Side-chain changes in a minibinder against a Brucella helix-turn-helix protein

The target, a helix-turn-helix domain-containing protein from Brucella: MSTIGKALTLLDVLSRLNTEAGLTEIAQACGYDKATTRRFLVDLEKHGFVEQLAESRKYRIGAEPLRL

The starting binder, 93 residues long: SNFSNLPEGAEGFKEAAREIGDDPSEVFEEARRLGISLPNQVLLIYMIVAVLIKDPKTKRRLMRKVREAFENGASEEELKEILEEIVEAIENQ

In silico complex, binder last:
């Protein structure tokens, strides 16, 4: 799978979340190892596209994608 | 494409951008193969700008251009032209 495909798949998984999801859950849904998934999520969080919740450490869609 | 001046980190987005530089139509081809919605395709394009363009003025201009194209119902060809502009901006920074 291309890196474009990996990025699109991750965004699709995140857009379908009704609630928060943990790293392992997201990695499983995408079909990627946790290291690859974490690398994308760190960058997405840095730029406001996802948020990591303080207590649960789970991820959800951030404010930046909602502006589109 | 070979980009010489990218921000630190974001290795996944860097590789995606290089693939786009080689063939911008790949975004749309991969999305069709995977069943990915147009909003998520546009979101990827938007993120490439946000993550990889260093100059704040260029970043804001291109992010606005992507958003406006999406809001106005841009065709695949129109989005491809914006992608080409984004790749050129990355190459020249």
């Amino acid at each position: 799978m291309s890196t474009i495909g990996k990025a699109l798949t991750l965004l699709d998984v995140l857009s379908r979340l009704n609630t928060e999801a943990g790293l392992t859950e997201i990695a499983q849904a995408c079909g990627y190892d946790k290291a690859t998934t974490r690398r994308f999520l760190v960058d997405l969080e840095k730029h406001g596209f996802v948020e990591q919740l303080a207590e649960s450490r789970k991820y959800r869609i951030g404010a930046e994608p909602l502006r589109l | 494409s070979n980009f010489s001046n990218l921000p630190e980190g974001a290795e996944g987005f860097k590789e995606a951008a290089r693939e786009i530089g080689d063939d911008p139509s790949e975004v749309f081809e991969e999305a069709r193969r995977l069943g990915i919605s147009l909003p998520n395709q546009v979101l990827l394009i938007y993120m490439i700008v946000a993550v990889l363009i260093k100059d704040p003025k260029t970043k804001r201009r291109l992010m606005r251009k992507v958003r406006e194209a999406f809001e106005n119902g841009a065709s695949e060809e129109e989005l491809k032209e914006i992608l080409e502009e984004i790749v050129e901006a990355i190459e020249n920074q």

The site is a largely helical surface with a hydrophobic middle, including target Ile4, Leu8, Leu11, Phe40, Leu44 and Phe49. Binder helices 1 and 2 surround the target's N-terminal end, and helix 3 runs from target Leu8 toward His47, Phe49 and Leu68. All structures and outcomes here come from computation, not from measured affinities. Each trial makes replacements in the best binder so far, called the template, and is compared with it.

1. Gly12→Ala, in helix 1, gives about the same predicted affinity. The glycine only grazes target Thr3 and Phe40, while alanine rests its methyl group against the Phe40 ring. That small hydrophobic contact brings no clear benefit here, so the starting binder remains the template.

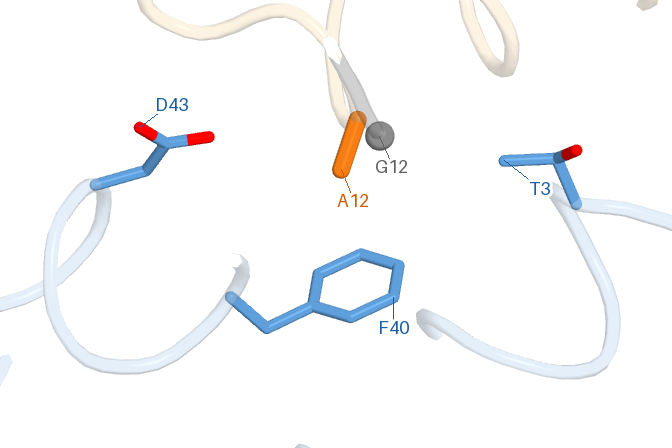
Gly12→Ala near target Thr3, Phe40 and Asp43, with the old side chain in gray, the new one in orange and target residues in blue. Throughout, dashed lines are the polar contacts of just the one model drawn; the text goes by what most predictions agree on, which may be fewer bonds.

2. With Glu19→Phe in helix 1 and Val51→Asn in helix 3, the modelled complex is far less favorable. Glu19 hydrogen-bonds to target Thr3 and to the backbone of Thr3 and Ile4, where a helix begins and exposed amide groups suit a carboxylate. Phenylalanine cannot make those bonds, and asparagine puts a polar group where Val51 lies against target His47. The variant has no reliable placement on the target, and either change could be responsible. Neither is kept.

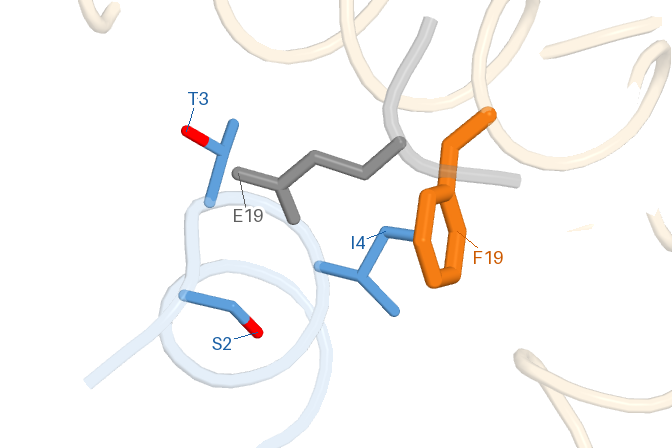
Glu19→Phe beside target Ser2, Thr3 and Ile4.

3. The binder carrying Val51→Ile alone is computed to bind more favorably than the template. Both side chains sit against target His47, and isoleucine's extra carbon probably covers the ring better while keeping valine's branched shape. Binder Leu43 loses its contact with target Phe49, but the net result is a predicted gain, and Ile51 joins the template.

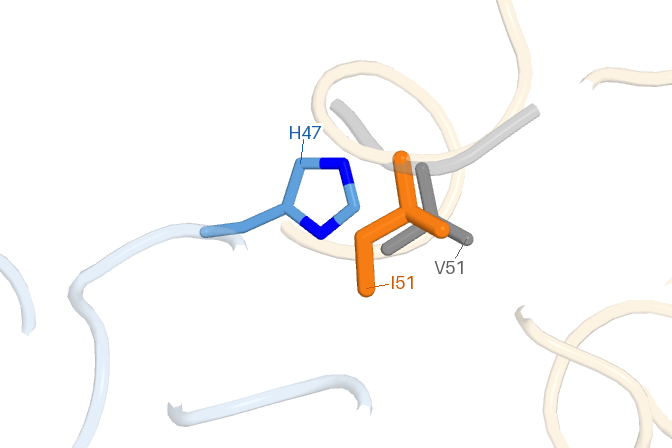
Val51→Ile next to target His47.

4. Ile20→Val, in helix 1, is predicted to impair binding severely. Valine still reaches target Ile4, as isoleucine does, while farther away binder Asn40 slips off target Leu11. Losing one carbon may loosen the packing around Ile4, though the contacts hardly explain so large a drop. Ile20 stays.

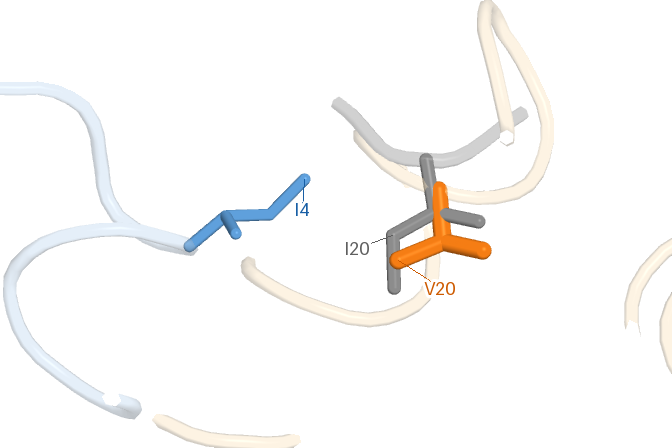
Ile20→Val next to target Ile4.

5. Ile45→Phe with Tyr46→Phe, both in helix 3, gives a large loss in predicted affinity. In the template, Tyr46 lies against target Phe49 and Leu68. Phenylalanine keeps only Leu68 and lacks the hydroxyl, the likely source of a hydrogen bond to target Glu64 in the starting complex. Binder Asn40 again leaves target Leu11. Position 45 has no lasting target contact in either form, but a bulky ring there could disturb the binder's own packing. The two effects cannot be separated, and both replacements are dropped.

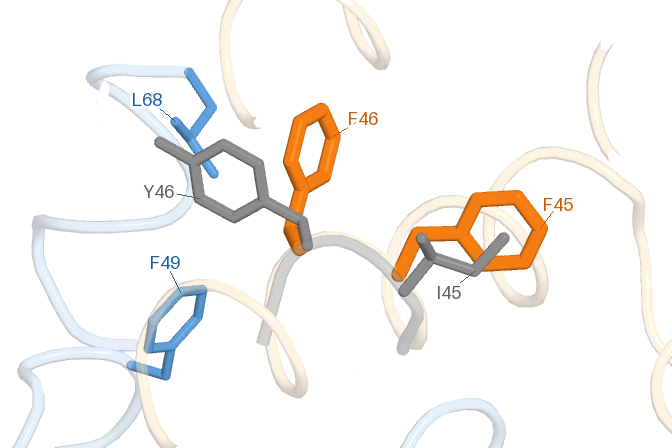
Tyr46→Phe and Ile45→Phe, shown with target Phe49 and Leu68.

6. With Ala31→Gly in helix 2 and Ile51→Leu, modelled binding is far less favorable than the template's. Position 31 only brushes target Leu8 before and after, and Leu51 still meets target His47. The changes are elsewhere: binder Gln41 and Leu44 pick up target Leu8 and Ala7, respectively, while binder Phe13 loses target Asp43 and binder Val27 loses target Ile4. Glycine may weaken helix 2, or leucine's different branching may shift the fit. The template is unchanged.

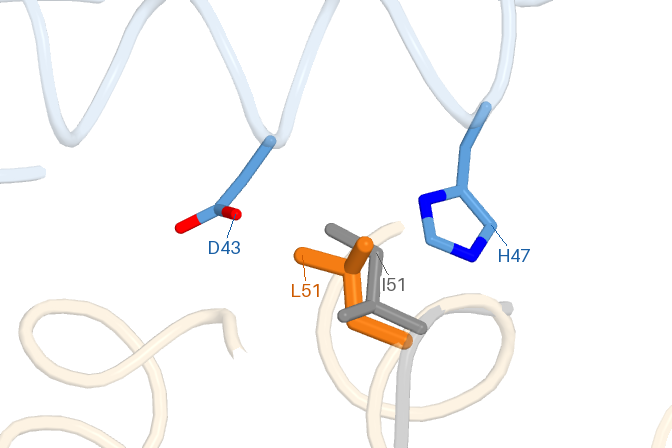
Ile51→Leu with target Asp43 and His47.

7. The binder carrying Glu15→Thr in helix 1 and Glu30→Tyr in helix 2 is computed to bind much more weakly. In the template, Glu15 lies against target Thr3, and Glu30 hydrogen-bonds to target Ser2 while touching Ile4. No dependable complex emerges for the variant. Threonine is shorter and less suited to a helix, and tyrosine replaces a flexible acid with a rigid ring, so either could upset the hold on the target's N-terminus. Both glutamates stay.

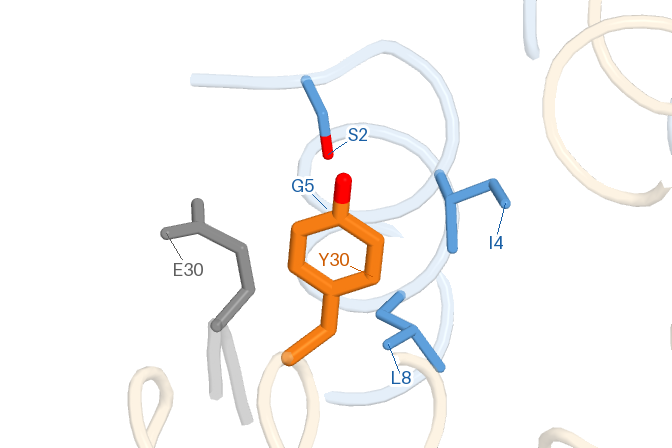
Glu30→Tyr near target Ser2, Ile4, Gly5 and Leu8.

8. Ile20→Gln with Ala50→Ser, in helices 1 and 3, is expected to weaken binding greatly. Ile20 contacts target Ile4 and Ala50 contacts target Phe49, so each replacement brings a polar group to a hydrophobic partner. Burying such groups is costly, which could be why the variant finds no convincing position on the target. The pair is discarded.

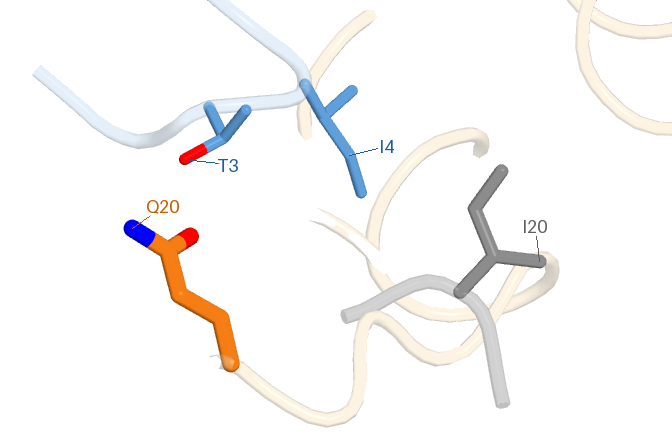
Ile20→Gln near target Thr3 and Ile4, with the variant superimposed on the earlier design's pose.

9. Glu11→Tyr in helix 1 with Glu26→Val in helix 2 lowers predicted affinity sharply. Glu11 skims target Arg39 and Asp43, whereas Tyr11 has a backbone hydrogen bond to Asp43, as binder Gly12 now does too. Valine keeps position 26 in touch with target Ile4. Binder Glu30 adds packing against target Ser2 and Gly5, and binder Asn40 loses target Leu11. These contacts offer no clear explanation, but they show that added hydrogen bonds need not mean a better design. Neither replacement is kept.

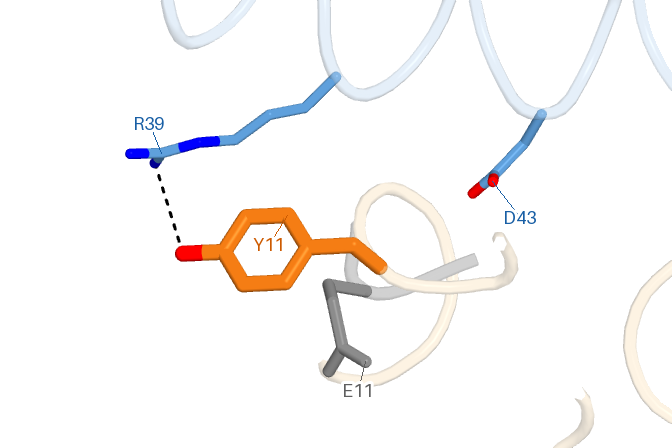
Glu11→Tyr beside target Arg39 and Asp43.

10. The modelled complex with Ala50→Gly is less favorable than the template's. Alanine's methyl group sits against target Phe49. Glycine gives that up and shows a backbone hydrogen bond to target His47 instead. The bond apparently does not repay the lost hydrophobic contact, and glycine may also make helix 3 less stable. Ala50 stays.

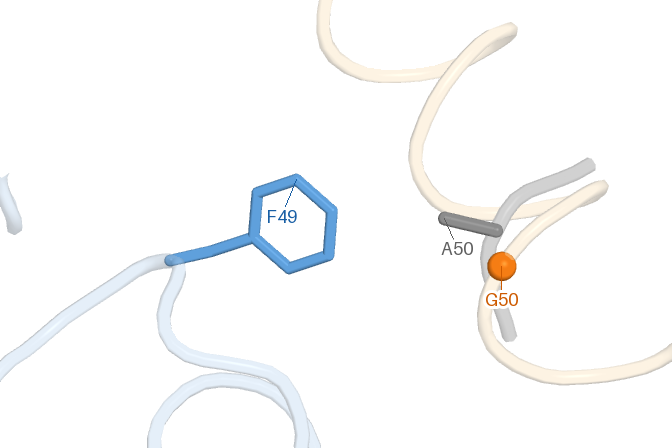
Ala50→Gly next to target Phe49.

11. The variant with Gln41→Asp, in helix 3, is computed to bind far worse. Gln41 has only a marginal contact with target Leu8, yet the variant cannot be placed on the target with any confidence. Lost contact alone is an unlikely cause. More plausibly, a short, charged side chain is poorly tolerated beside the hydrophobic patch. Gln41 is retained.

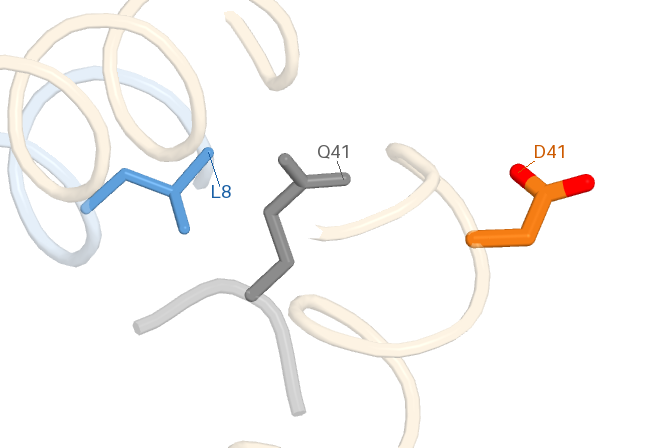
Gln41→Asp near target Leu8, with the variant superimposed on the earlier design's pose.

12. Glu19→Lys with Leu44→Met, in helices 1 and 3, is predicted to damage binding badly. Lysine cannot accept the hydrogen bonds that Glu19 receives from target Thr3 and Ile4, and a positive charge is a poor match for the start of a helix. Methionine is more flexible than Leu44, which covers target Leu8 and Leu11. As in trial 2, the binding mode becomes uncertain, which points toward Glu19, although both trials include a second change. The template stands.

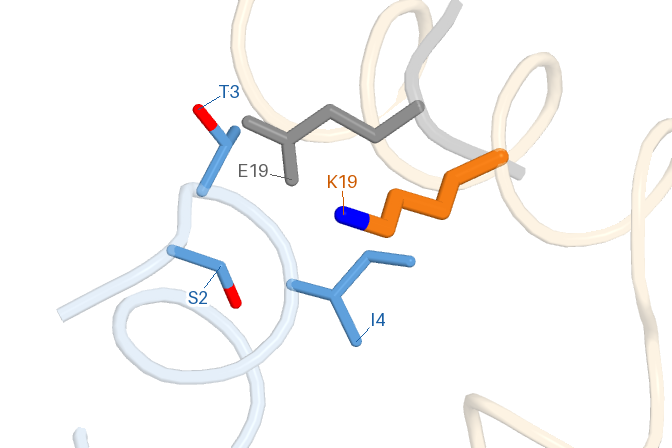
Glu19→Lys beside target Ser2, Thr3 and Ile4.

13. Glu15→Tyr with Ile20→Met, both in helix 1, brings a steep fall in predicted affinity. The original residues contact target Thr3 and Ile4, respectively, and the variant yields no trustworthy complex. Tyrosine may crowd this corner, or methionine may fail to reproduce isoleucine's shape. A need for that shape would also fit the valine and glutamine results, though only valine is tested alone. Both replacements are dropped.

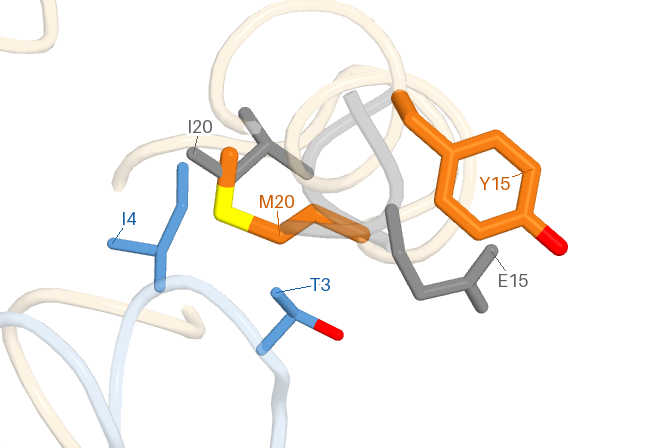
Ile20→Met and Glu15→Tyr, shown with target Thr3 and Ile4.

14. With Ala16→Ile in helix 1 and Phe70→Lys in helix 4, the variant is predicted to bind more favorably than the template. Isoleucine meets the same target residues as alanine, Thr3 and Ile4, with more hydrophobic surface. Phe70 has no lasting target contact, whereas lysine touches target Leu68 and hydrogen-bonds to its backbone. Binder Leu43 regains target Phe49, and binder Ala10 loses a backbone hydrogen bond to target Asp43. Fuller packing or the new polar contact could account for the gain, and both replacements enter the template.

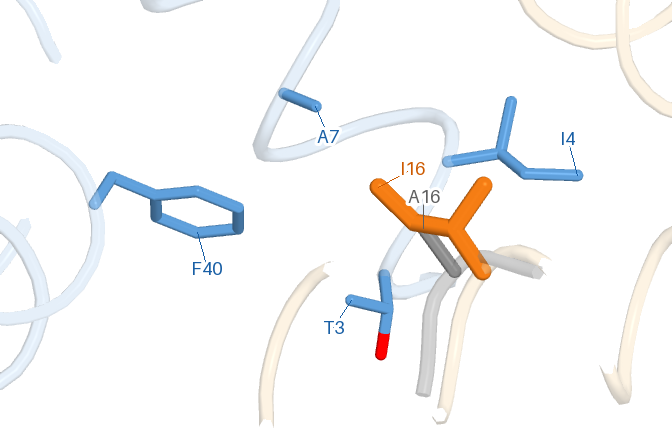
Ala16→Ile among target Thr3, Ile4, Ala7 and Phe40.

15. The binder carrying Gly12→Ala and Glu26→Lys is computed to bind better than the template. Alanine again turns glancing contacts into packing against target Phe40. Lysine, like glutamate, lies against target Ile4, presumably through the nonpolar part of its side chain, and binder Glu19 stops touching target Ser2. Since Ala12 alone is neutral in trial 1, it is tempting to credit Lys26, which may ease repulsion among the binder's nearby glutamates. However, the template has changed since then, so the credit belongs to the pair. Both are carried forward.

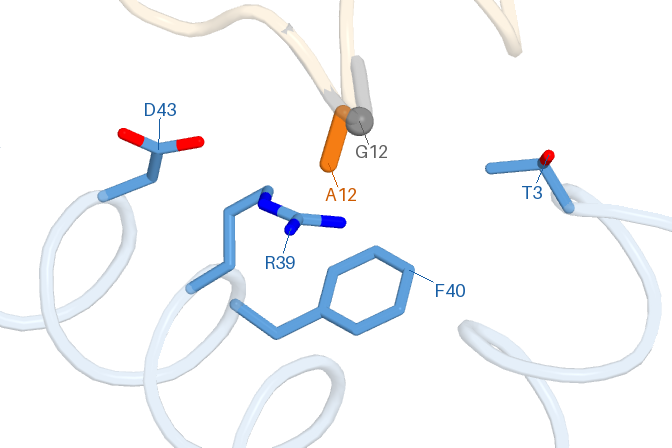
Gly12→Ala with target Thr3, Arg39, Phe40 and Asp43.

16. Ile51→His with Met63→Ile, in helices 3 and 4, is predicted to make binding much worse. Where Ile51 touches just target His47, histidine also reaches target Phe49 and Asp43, hydrogen-bonding to the latter's backbone. Position 63 loses its faint contact with target Glu64. Binder Ala12, Glu19 and Leu44 gain contacts with target Asp43, Ser2 and Leu11, respectively, but binder Val42, Leu43 and Arg67 all let go of target Leu68. Uncovering that leucine may outweigh the gains, though it is unclear which replacement causes it. Neither is kept.

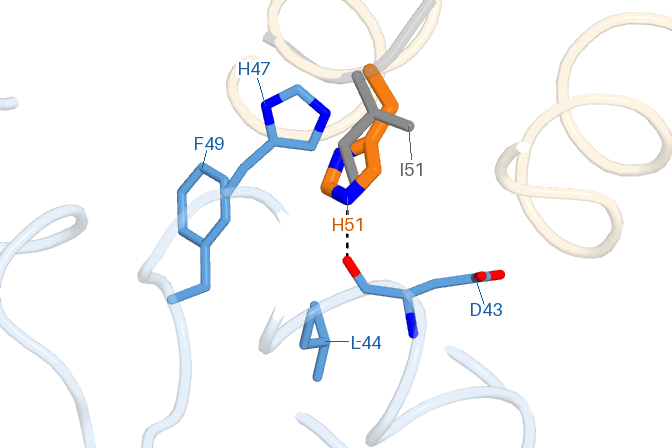
Ile51→His among target Asp43, Leu44, His47 and Phe49.

The best design overall comes from trial 15 and carries Gly12→Ala, Ala16→Ile, Glu26→Lys, Val51→Ile and Phe70→Lys. It is predicted to bind far better than the starting binder, with a confidently modelled interface.

Its sequence: SNFSNLPEGAEAFKEIAREIGDDPSKVFEEARRLGISLPNQVLLIYMIVAILIKDPKTKRRLMRKVREAKENGASEEELKEILEEIVEAIENQ

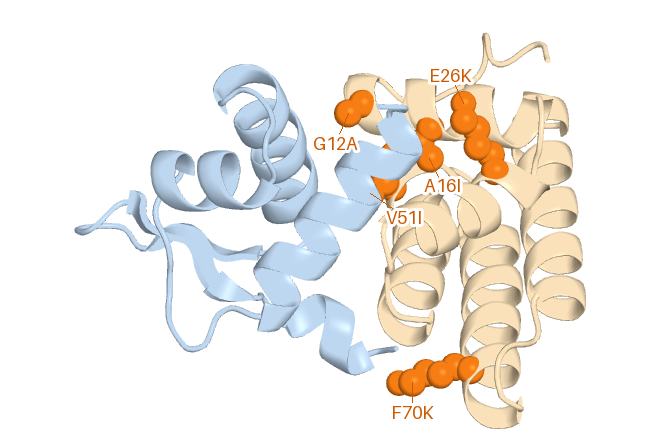
The whole final complex, with the target in pale blue, the binder in pale orange and side chains that differ from the start as orange spheres.

At the target's N-terminal end, the predictions favor hydrogen-bond acceptors alongside close nonpolar packing. Binder Glu19 bonds to target Thr3 and Ile4, binder Glu30 bonds to target Ser2, and binder Ile16, Lys26 and Val27 surround target Ile4. Binder Ile20 is not a steady contact in the final model, yet every variant that changes it fares much worse.

Across the middle, they favor hydrophobic side chains of the right size. Binder Ala12 and Phe13 cover target Phe40, and binder Ile36, Leu43, Leu44 and Met47 cover the patch formed by target Leu8, Leu11 and Phe49, with binder Asn40 bonding to target Ser15 at the edge. Several of these are never varied, so their case rests on the modelled structure. Single replacements give firmer support for alanine over glycine at binder position 50, against target Phe49, and for isoleucine over valine at 51, against target His47. At the far end, binder Val42, Leu43, Tyr46 and Arg67 cover target Leu68, binder Tyr46 bonds to target Glu64, and binder Lys70 bonds to the Leu68 backbone.

The predictions disfavor shortening binder Ile20, removing the methyl of Ala50 and putting aspartate at 41. With less certainty, since the evidence comes from paired changes, they also disfavor replacing binder Glu15, Glu19 or Glu30, bringing polar groups to the hydrophobic contacts, and gaining hydrogen bonds at the expense of packing on target Leu11 or Leu68.